Scientist: The target is a SnoaL-like domain-containing protein from Frankiaceae, with this sequence: MDLADRLALGELPARYGDLIDDRNWRDLDQIFLADATFEIPGQVLDGLAEIRAFMVQARHPRTHIMTNIYVDETPDGVILRFRLVGMRPDGRISSGRYRDVVVRRPDGWRVARRVFTATPYEESA
The binder is a nanobody, and the starting design reads: QVQLQESGGGLVQAGGSLRLSCAASGNISSLKRMGWYRQAPGKEREFVAAIYSSGSTLYADSVKGRFTISRDNAKNTVYLQMNSLKPEDTAVYYCASGLRKYWGQGTQVTVSS
Everything said here about structure or binding is computed, with each verdict resting on a score for a modelled interface, not on a measurement. First variant: R33K, in CDR1, numbering each chain sequentially. R33 sits against the target's D46 and forms a salt bridge with its E50. What does the swap do?

Colleague: It is a better predicted binder than the starting design, so K33 carries forward. The lysine keeps the salt bridge with the target's E50, adds one with D46, and its side chain hydrogen-bonds to the backbone of V44. Nearby, the binder's Y52 trades its hydrogen bond to E50 for contact with V44, including a bond to that residue's backbone. There are losses too: S54 loses most of its contact with G42, and R100 gives up a backbone hydrogen bond to D46. My inference is that a positive charge shared between two acids outweighs those losses.

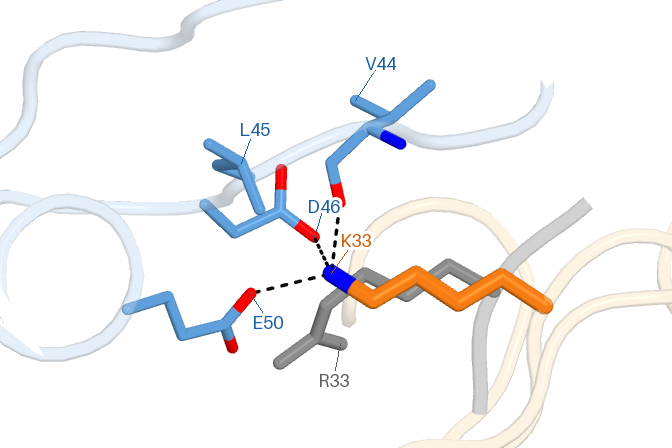
Close-up of R33K, with the old side chain in gray, the new one in orange, and the target's V44, L45, D46 and E50 in blue. These views use one predicted model apiece and draw its polar contacts as dashes; some don't hold up in repeat predictions, and the text doesn't count them.

Scientist: Next, a double swap on top of K33: S54T in CDR2 and L99A in CDR3. S54 lies near the target's G42, and L99 rests on V44 and D46. How does the pair fare?

Colleague: The pair is predicted to stabilize the complex further, and both swaps join the running best. The contacts don't explain why. T54 touches G42 as lightly as the serine did, while A99 loses the leucine's hold on V44 and keeps only a faint contact with D46. On paper that is a smaller interface, yet the prediction improves. Since the swaps arrive together, neither can be credited alone.

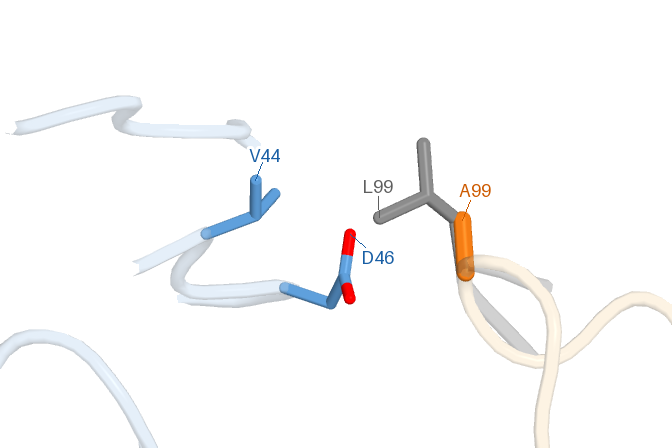
Close-up of L99A, with the target's V44 and D46.

Scientist: Now L58F in CDR2 with A99K in CDR3. L58 nestles against the target's E50, A53 and F54, and A99 makes only slight contact with D46. Does a larger ring at 58, plus a positive charge at 99, help?

Colleague: This variant is expected to be a far weaker binder than the running best, so L58 and A99 stay. The model gives no dependable placement for either new side chain, so there are no new contacts to read. One possible reason is size: phenylalanine is bulkier than leucine and may not fit the same space. But K99 changes at the same time, and the drop can't be assigned to one swap.

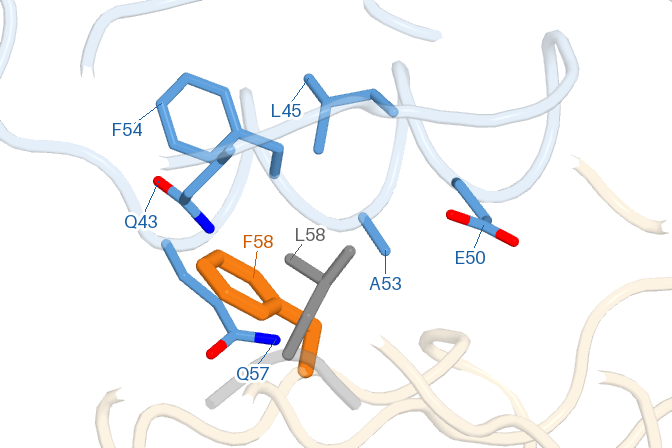
Close-up of L58F, with the target's Q43, L45, E50, A53, F54 and Q57.

Scientist: The next variant has two CDR2 swaps, Y52F and S56G. Y52 lies against the target's Q43 and V44 and hydrogen-bonds to the V44 backbone; S56 rests on Q43. What happens when the tyrosine loses its hydroxyl and the serine its side chain?

Colleague: The double swap is predicted to destabilize the complex strongly, and it is dropped. F52 still lies on Q43, but its contact with V44 and the hydrogen bond are gone. G56 has no lasting contact with the target. Phenylalanine keeps the ring but can't make a side-chain hydrogen bond, which probably costs something here. How much of the fall belongs to G56 remains open.

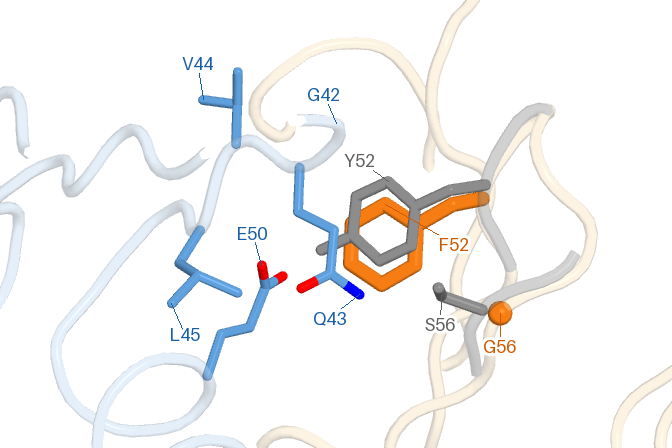
Close-up of Y52F and S56G, with the target's G42, Q43, V44, L45 and E50.

Scientist: Then take position 52 alone, with Y52R. The target has acids nearby, D46 and E50. Does arginine do the tyrosine's job?

Colleague: No: on its own, Y52R is expected to reduce affinity by a wide margin, and Y52 remains. Arginine has no reliable position in the model, so what replaces the tyrosine's contacts with Q43 and V44 can't be said. Arginine is long, charged and not aromatic, and I infer that this spot needs the tyrosine's ring and polar group more than another positive charge.

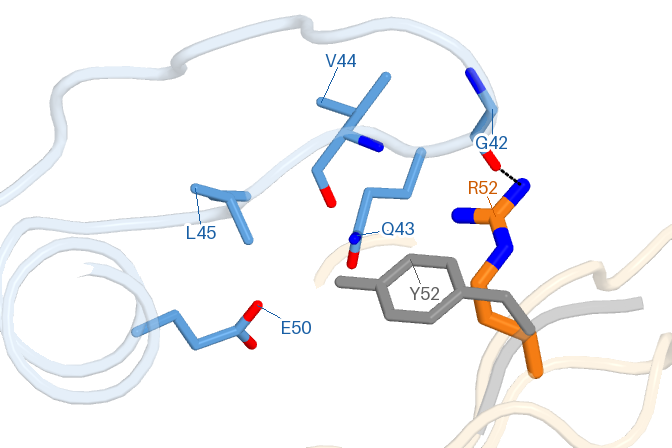
Close-up of Y52R, with the target's G42, Q43, V44, L45 and E50.

Scientist: What about Y52H with Y59F, both in CDR2? Histidine is aromatic and polar but smaller than tyrosine. Y59 reaches the target's Q57 through a backbone hydrogen bond.

Colleague: The variant is a poorer predicted binder than the running best, though the loss is plain rather than large. H52 keeps contact with Q43 and the hydrogen bond to the V44 backbone, but no longer lies against V44 itself. F59 keeps its backbone bond to Q57. Elsewhere, T54 gains contact and a hydrogen bond at G42, while R100 comes away from D46. The smaller ring at 52 may account for part of the loss, but Y59F isn't tested separately. Neither swap is kept.

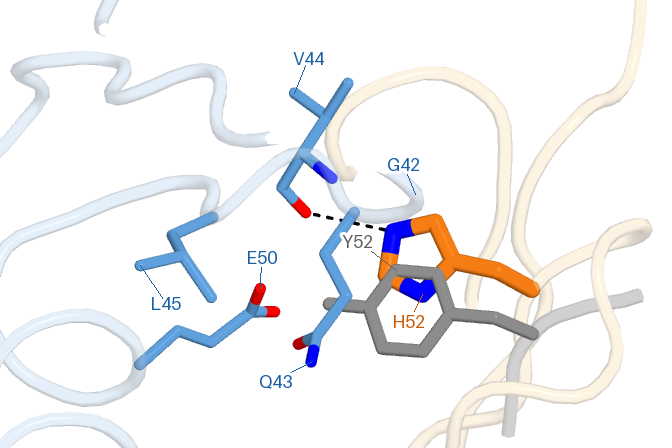
Close-up of Y52H, with the target's G42, Q43, V44, L45 and E50.

Scientist: Back to CDR1 with K33P, joined by T57R in CDR2. K33 bridges the target's D46 and E50 and bonds to the V44 backbone; T57 just grazes Q57. Is the lysine replaceable?

Colleague: Not in this pairing, which is predicted to destabilize the complex severely; K33 and T57 are retained. Neither new residue can be placed with confidence. Proline has no charge to offer D46 and E50, which is a likely part of the problem. T57R could contribute as well, since nothing here separates the two.

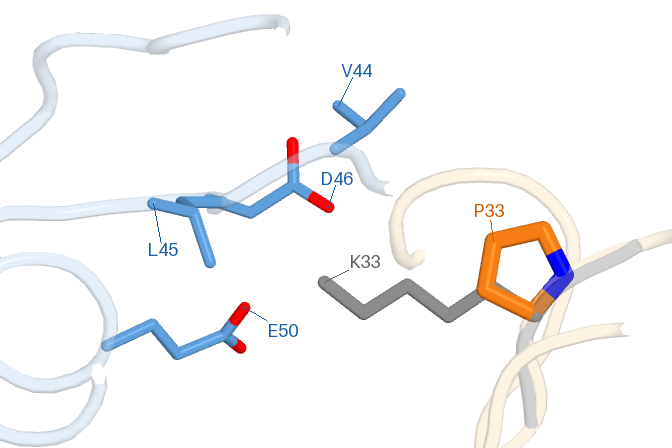
Close-up of K33P laid onto the earlier design's pose, with the target's V44, L45, D46 and E50.

Scientist: Here is a variant that returns arginine to 33, K33R, and puts proline in CDR3, A99P. The charge at 33 is preserved. Is that enough?

Colleague: It is expected to be a much weaker binder than the running best, so both swaps are set aside. R33 holds its salt bridge with the target's E50 but loses the one with D46 and the bond to the V44 backbone. Y52 swings back to a hydrogen bond with E50 and leaves V44. P99 does rest on D46, T54 settles on G42, and R100 exchanges its D46 contact for a hydrogen bond to the D35 backbone. The lost lysine contacts are a plausible cause, but this pair can't rule out the proline.

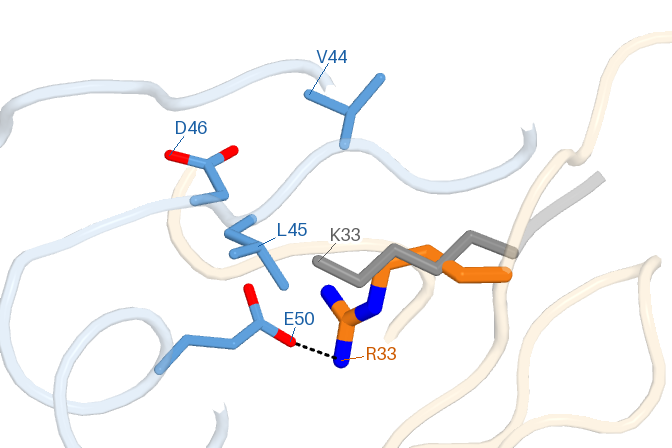
Close-up of K33R, with the target's V44, L45, D46 and E50.

Scientist: Next come Y59S in CDR2 and R100N in CDR3. Y59 has its backbone bond to the target's Q57, and R100 lies along D46. Does removing a ring and a charge matter?

Colleague: Hardly: the variant is predicted to bind about as well as the running best, which stays unchanged. S59 loses the backbone bond and only lightly meets A53 and Q57. N100 leaves D46 but hydrogen-bonds to E50, and S56 drops its contact with Q43. The polar asparagine finding another acid may offset what is lost, though with two swaps a gain and a loss could also be cancelling out.

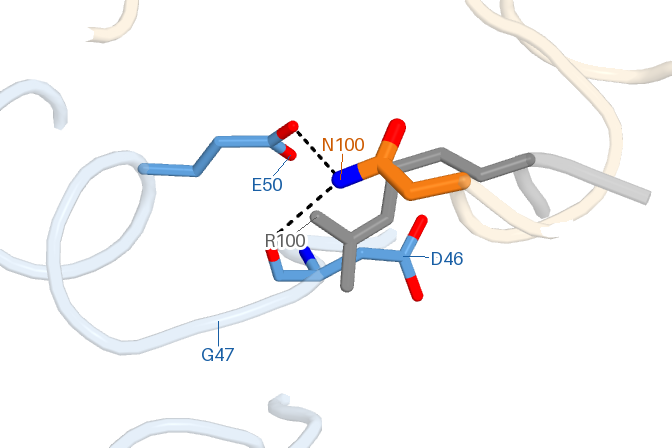
Close-up of R100N, with the target's D46, G47 and E50.

Scientist: What of L58R with Y59G, side by side in CDR2? L58 has the target's E50, A53 and F54 around it, so arginine would have one acid within that group.

Colleague: The pair is expected to reduce affinity greatly, and L58 and Y59 stay put. Neither replacement gets a trustworthy position. My inference is that a long charged side chain is a poor substitute for leucine beside the nonpolar A53 and F54, even with E50 close by. Y59G removes a whole side chain at the same time, so the blame may be shared.

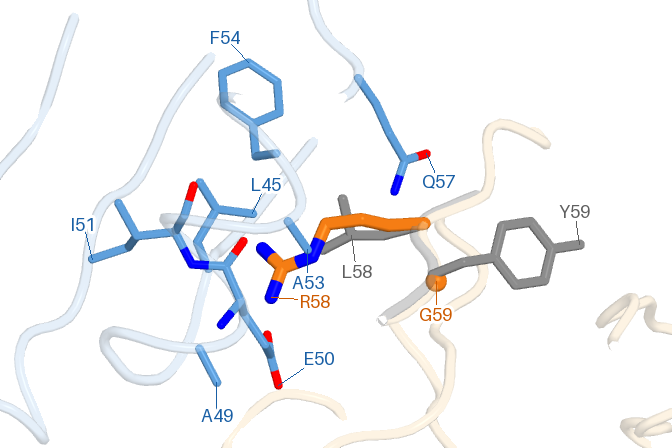
Close-up of L58R and Y59G laid onto the earlier design's pose, with the target's L45, A49, E50, I51, A53, F54 and Q57.

Scientist: Now K33R by itself, with A99 left alone. Does arginine at 33 do better without the proline?

Colleague: It does not; the single swap is still predicted to destabilize the complex by a large margin, so K33 holds. This shows that changing lysine to arginine is enough for a steep drop in this background, whatever the proline added earlier. R33 has no settled position this time, so the contacts can't say why. Charge alone can't be the answer, since both residues are positive; the arginine's larger, differently shaped head group may suit the site less well.

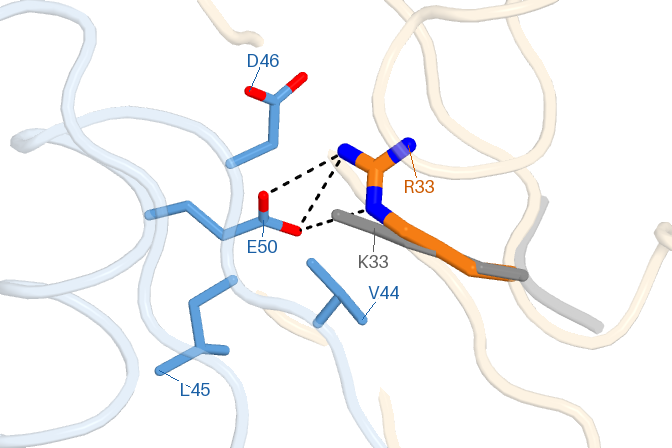
Close-up of K33R as a single swap, with the target's V44, L45, D46 and E50.

Scientist: Consider Y52S in CDR2 with R100W in CDR3. Serine keeps a hydroxyl at 52 without the ring, and tryptophan puts a large ring where R100 meets the target's D46.

Colleague: This is a far poorer predicted binder than the running best, and neither swap is adopted. Both new side chains lack a dependable placement. Serine is too small to cover the surface of Q43 and V44 as tyrosine does, and tryptophan gives up the positive charge near D46. Either could hurt, and the pair doesn't tell us which does more.

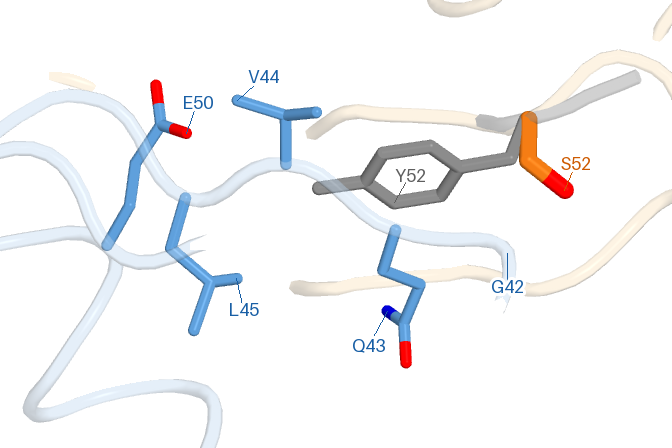
Close-up of Y52S laid onto the earlier design's pose, with the target's G42, Q43, V44, L45 and E50.

Scientist: Then K33Y in CDR1 and L58I in CDR2. The second is a subtle change, one branched nonpolar side chain for another. How does the pair do?

Colleague: It is expected to be a much weaker binder, leaving K33 and L58 in place. The model is unsure where either residue goes. Tyrosine is polar but carries no positive charge for the target's D46 and E50, which probably matters. Whether isoleucine is tolerated at 58 is hidden by its partner.

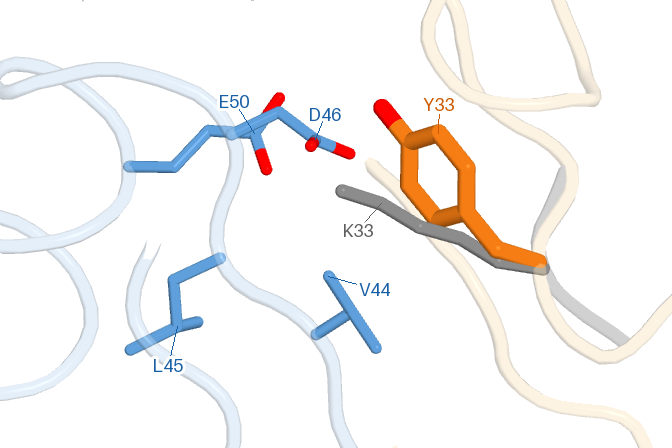
Close-up of K33Y laid onto the earlier design's pose, with the target's V44, L45, D46 and E50.

Scientist: Next, K32F in CDR1 and A99R in CDR3. K32 has no steady contact with the target, and A99 has only its slight one with D46. What do a ring and a charge bring?

Colleague: Together they are expected to enhance affinity, and both enter the running best. F32 now lies against the target's V44. R99 reaches V44 and D46 and forms a salt bridge with D46, while T54 gains contact with G42 and a hydrogen bond to its backbone. A nonpolar ring beside valine and a positive charge beside an acid both make chemical sense, but the gain belongs to the pair.

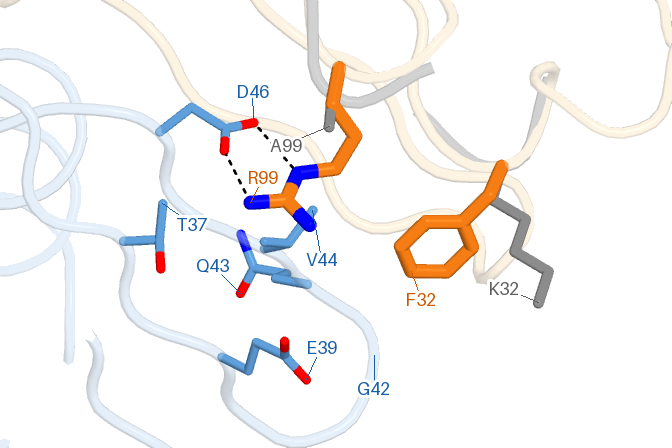
Close-up of A99R and K32F, with the target's T37, E39, G42, Q43, V44 and D46.

Scientist: On that new background, try K33E alone. The lysine still holds the target's D46 and E50. What does reversing its charge do?

Colleague: The swap is predicted to destabilize the complex strongly, so the lysine stays. E33 has no clear place in the model. The likely reason is simple: a negative side chain facing two negative ones is repelled where lysine was attracted.

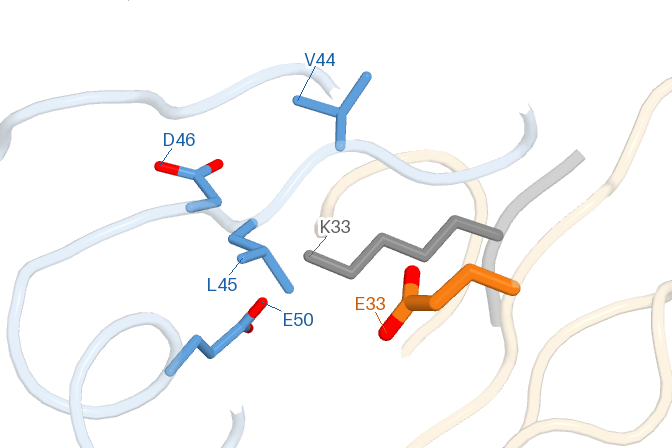
Close-up of K33E, with the target's V44, L45, D46 and E50.

Scientist: How about S56E with Y59S, both in CDR2? S56 rests on the target's Q43, and Y59 now makes only light contact with A53 and Q57.

Colleague: The variant is a poorer predicted binder, by a plain but not drastic margin, and is not kept. E56 still lies on Q43, and S59 touches A53 and Q57 as lightly as the tyrosine did. What disappears is T54's contact and hydrogen bond at G42. Y59S came through without a net loss beside R100N, which makes S56E the likelier culprit, but that was in an earlier background and this isn't proof.

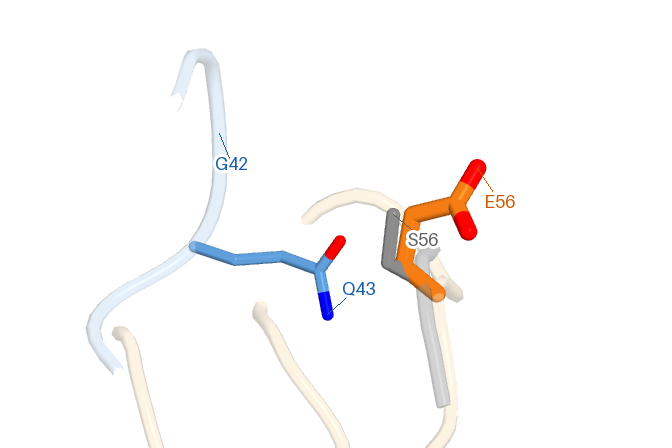
Close-up of S56E, with the target's G42 and Q43.

Scientist: Now S56R with L58F, again in CDR2. Position 56 gets a long positive side chain, and 58 gets a ring where leucine meets the target's E50, A53, F54 and Q57.

Colleague: The double swap is expected to reduce affinity sharply, and both originals remain. R56 actually gains a hydrogen bond to Q43 while keeping its contact there. F58 reaches L45, E50 and A53 but loses F54 and Q57. T54 comes off G42, and T57 loses its backbone bond to Q57. The bulkier ring may be displacing its neighbors, though R56 could be involved too. A new hydrogen bond clearly doesn't guarantee a better prediction.

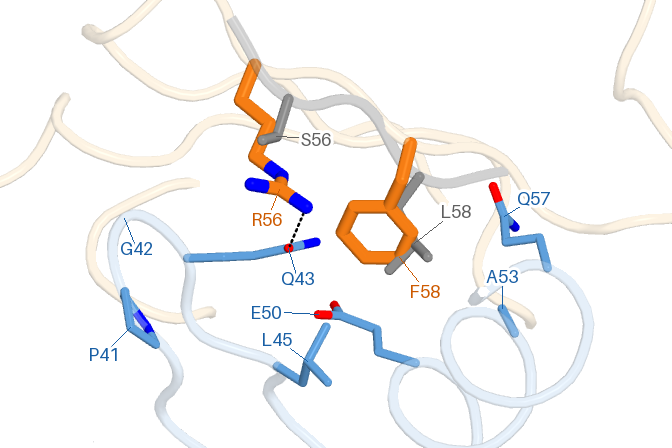
Close-up of L58F and S56R, with the target's P41, G42, Q43, L45, E50, A53 and Q57.

Scientist: Next is K33T with Y52L, one swap in CDR1 and one in CDR2. Both residues bond to the backbone of the target's V44. What if threonine and leucine take over?

Colleague: The result is a far poorer predicted binder, and K33 and Y52 are kept. Neither newcomer has a reliable position. Threonine lacks the charge for D46 and E50, and leucine lacks both the ring and any side-chain hydrogen bonding, so each swap plausibly costs something. Their shares can't be separated.

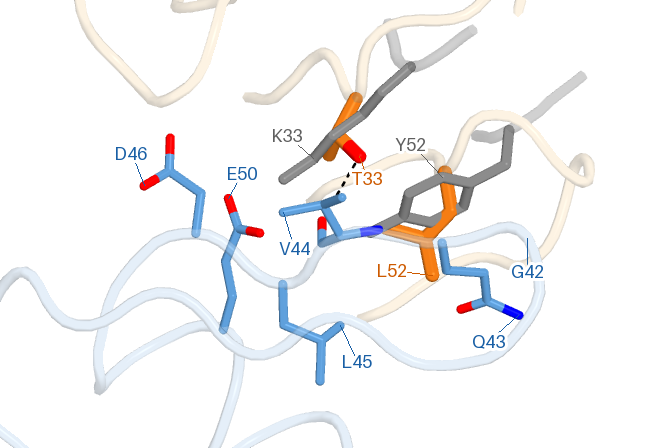
Close-up of Y52L and K33T, with the target's G42, Q43, V44, L45, D46 and E50.

Scientist: And K33V in CDR1 with R99Y in CDR3? That replaces two positive side chains that both form salt bridges with the target's D46.

Colleague: It is predicted to destabilize the complex by a wide margin, so the running best stands. The model places neither V33 nor Y99 with any certainty. Losing two positive charges opposite acidic residues is the probable reason, without showing which loss weighs more.

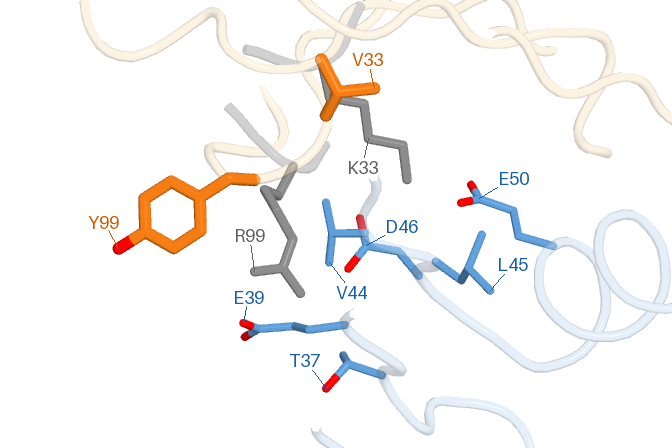
Close-up of R99Y and K33V laid onto the earlier design's pose, with the target's T37, E39, V44, L45, D46 and E50.

Scientist: So where does the design end up?

Colleague: The best design carries K32F, R33K, S54T and L99R, the last reached by way of alanine. It is expected to be a far stronger binder than the starting design, and its modelled interface is confident. Its sequence is: QVQLQESGGGLVQAGGSLRLSCAASGNISSLFKMGWYRQAPGKEREFVAAIYSTGSTLYADSVKGRFTISRDNAKNTVYLQMNSLKPEDTAVYYCASGRRKYWGQGTQVTVSS

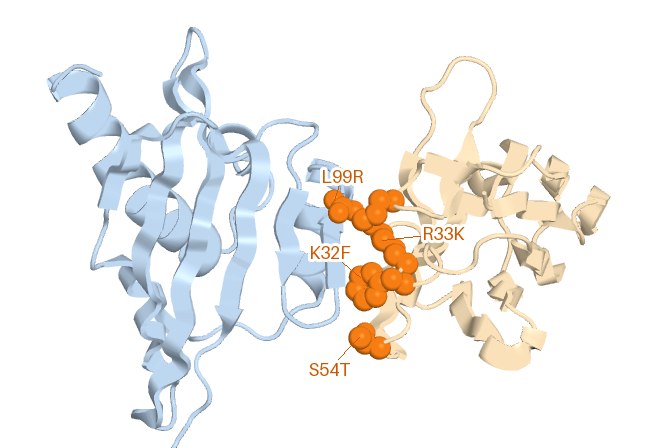
The whole final complex, with the target in pale blue, the binder in pale orange, and the side chains that differ from the start as orange spheres.

Scientist: What does this target want from a binder?

Colleague: The predictions favor a positive charge facing the target's D46 and E50, above all lysine at 33. Arginine and glutamate each fail there as single swaps; proline, tyrosine, threonine and valine fail only in company, so their verdicts are less certain. At 52, keep tyrosine, which covers Q43 and V44 and bonds to the V44 backbone. Arginine alone does badly, and every paired replacement falls short, histidine least severely.

At 58, leucine suits the patch formed by E50, A53, F54 and Q57. Phenylalanine, arginine and isoleucine all appear in much weaker variants, though always with a partner. Small polar residues look suitable at 54 and 56, near G42 and Q43: threonine at 54 is part of a gain, while glycine, glutamate and arginine at 56 all sit in losing pairs.

Phenylalanine at 32, against V44, and arginine at 99, bridging to D46, are favored as a pair. Position 100 looks more forgiving, since asparagine there, alongside Y59S, leaves the prediction unchanged. What to avoid is a negative charge at 33, and trading away the ring at 52 or the leucine at 58 for a single attractive new contact.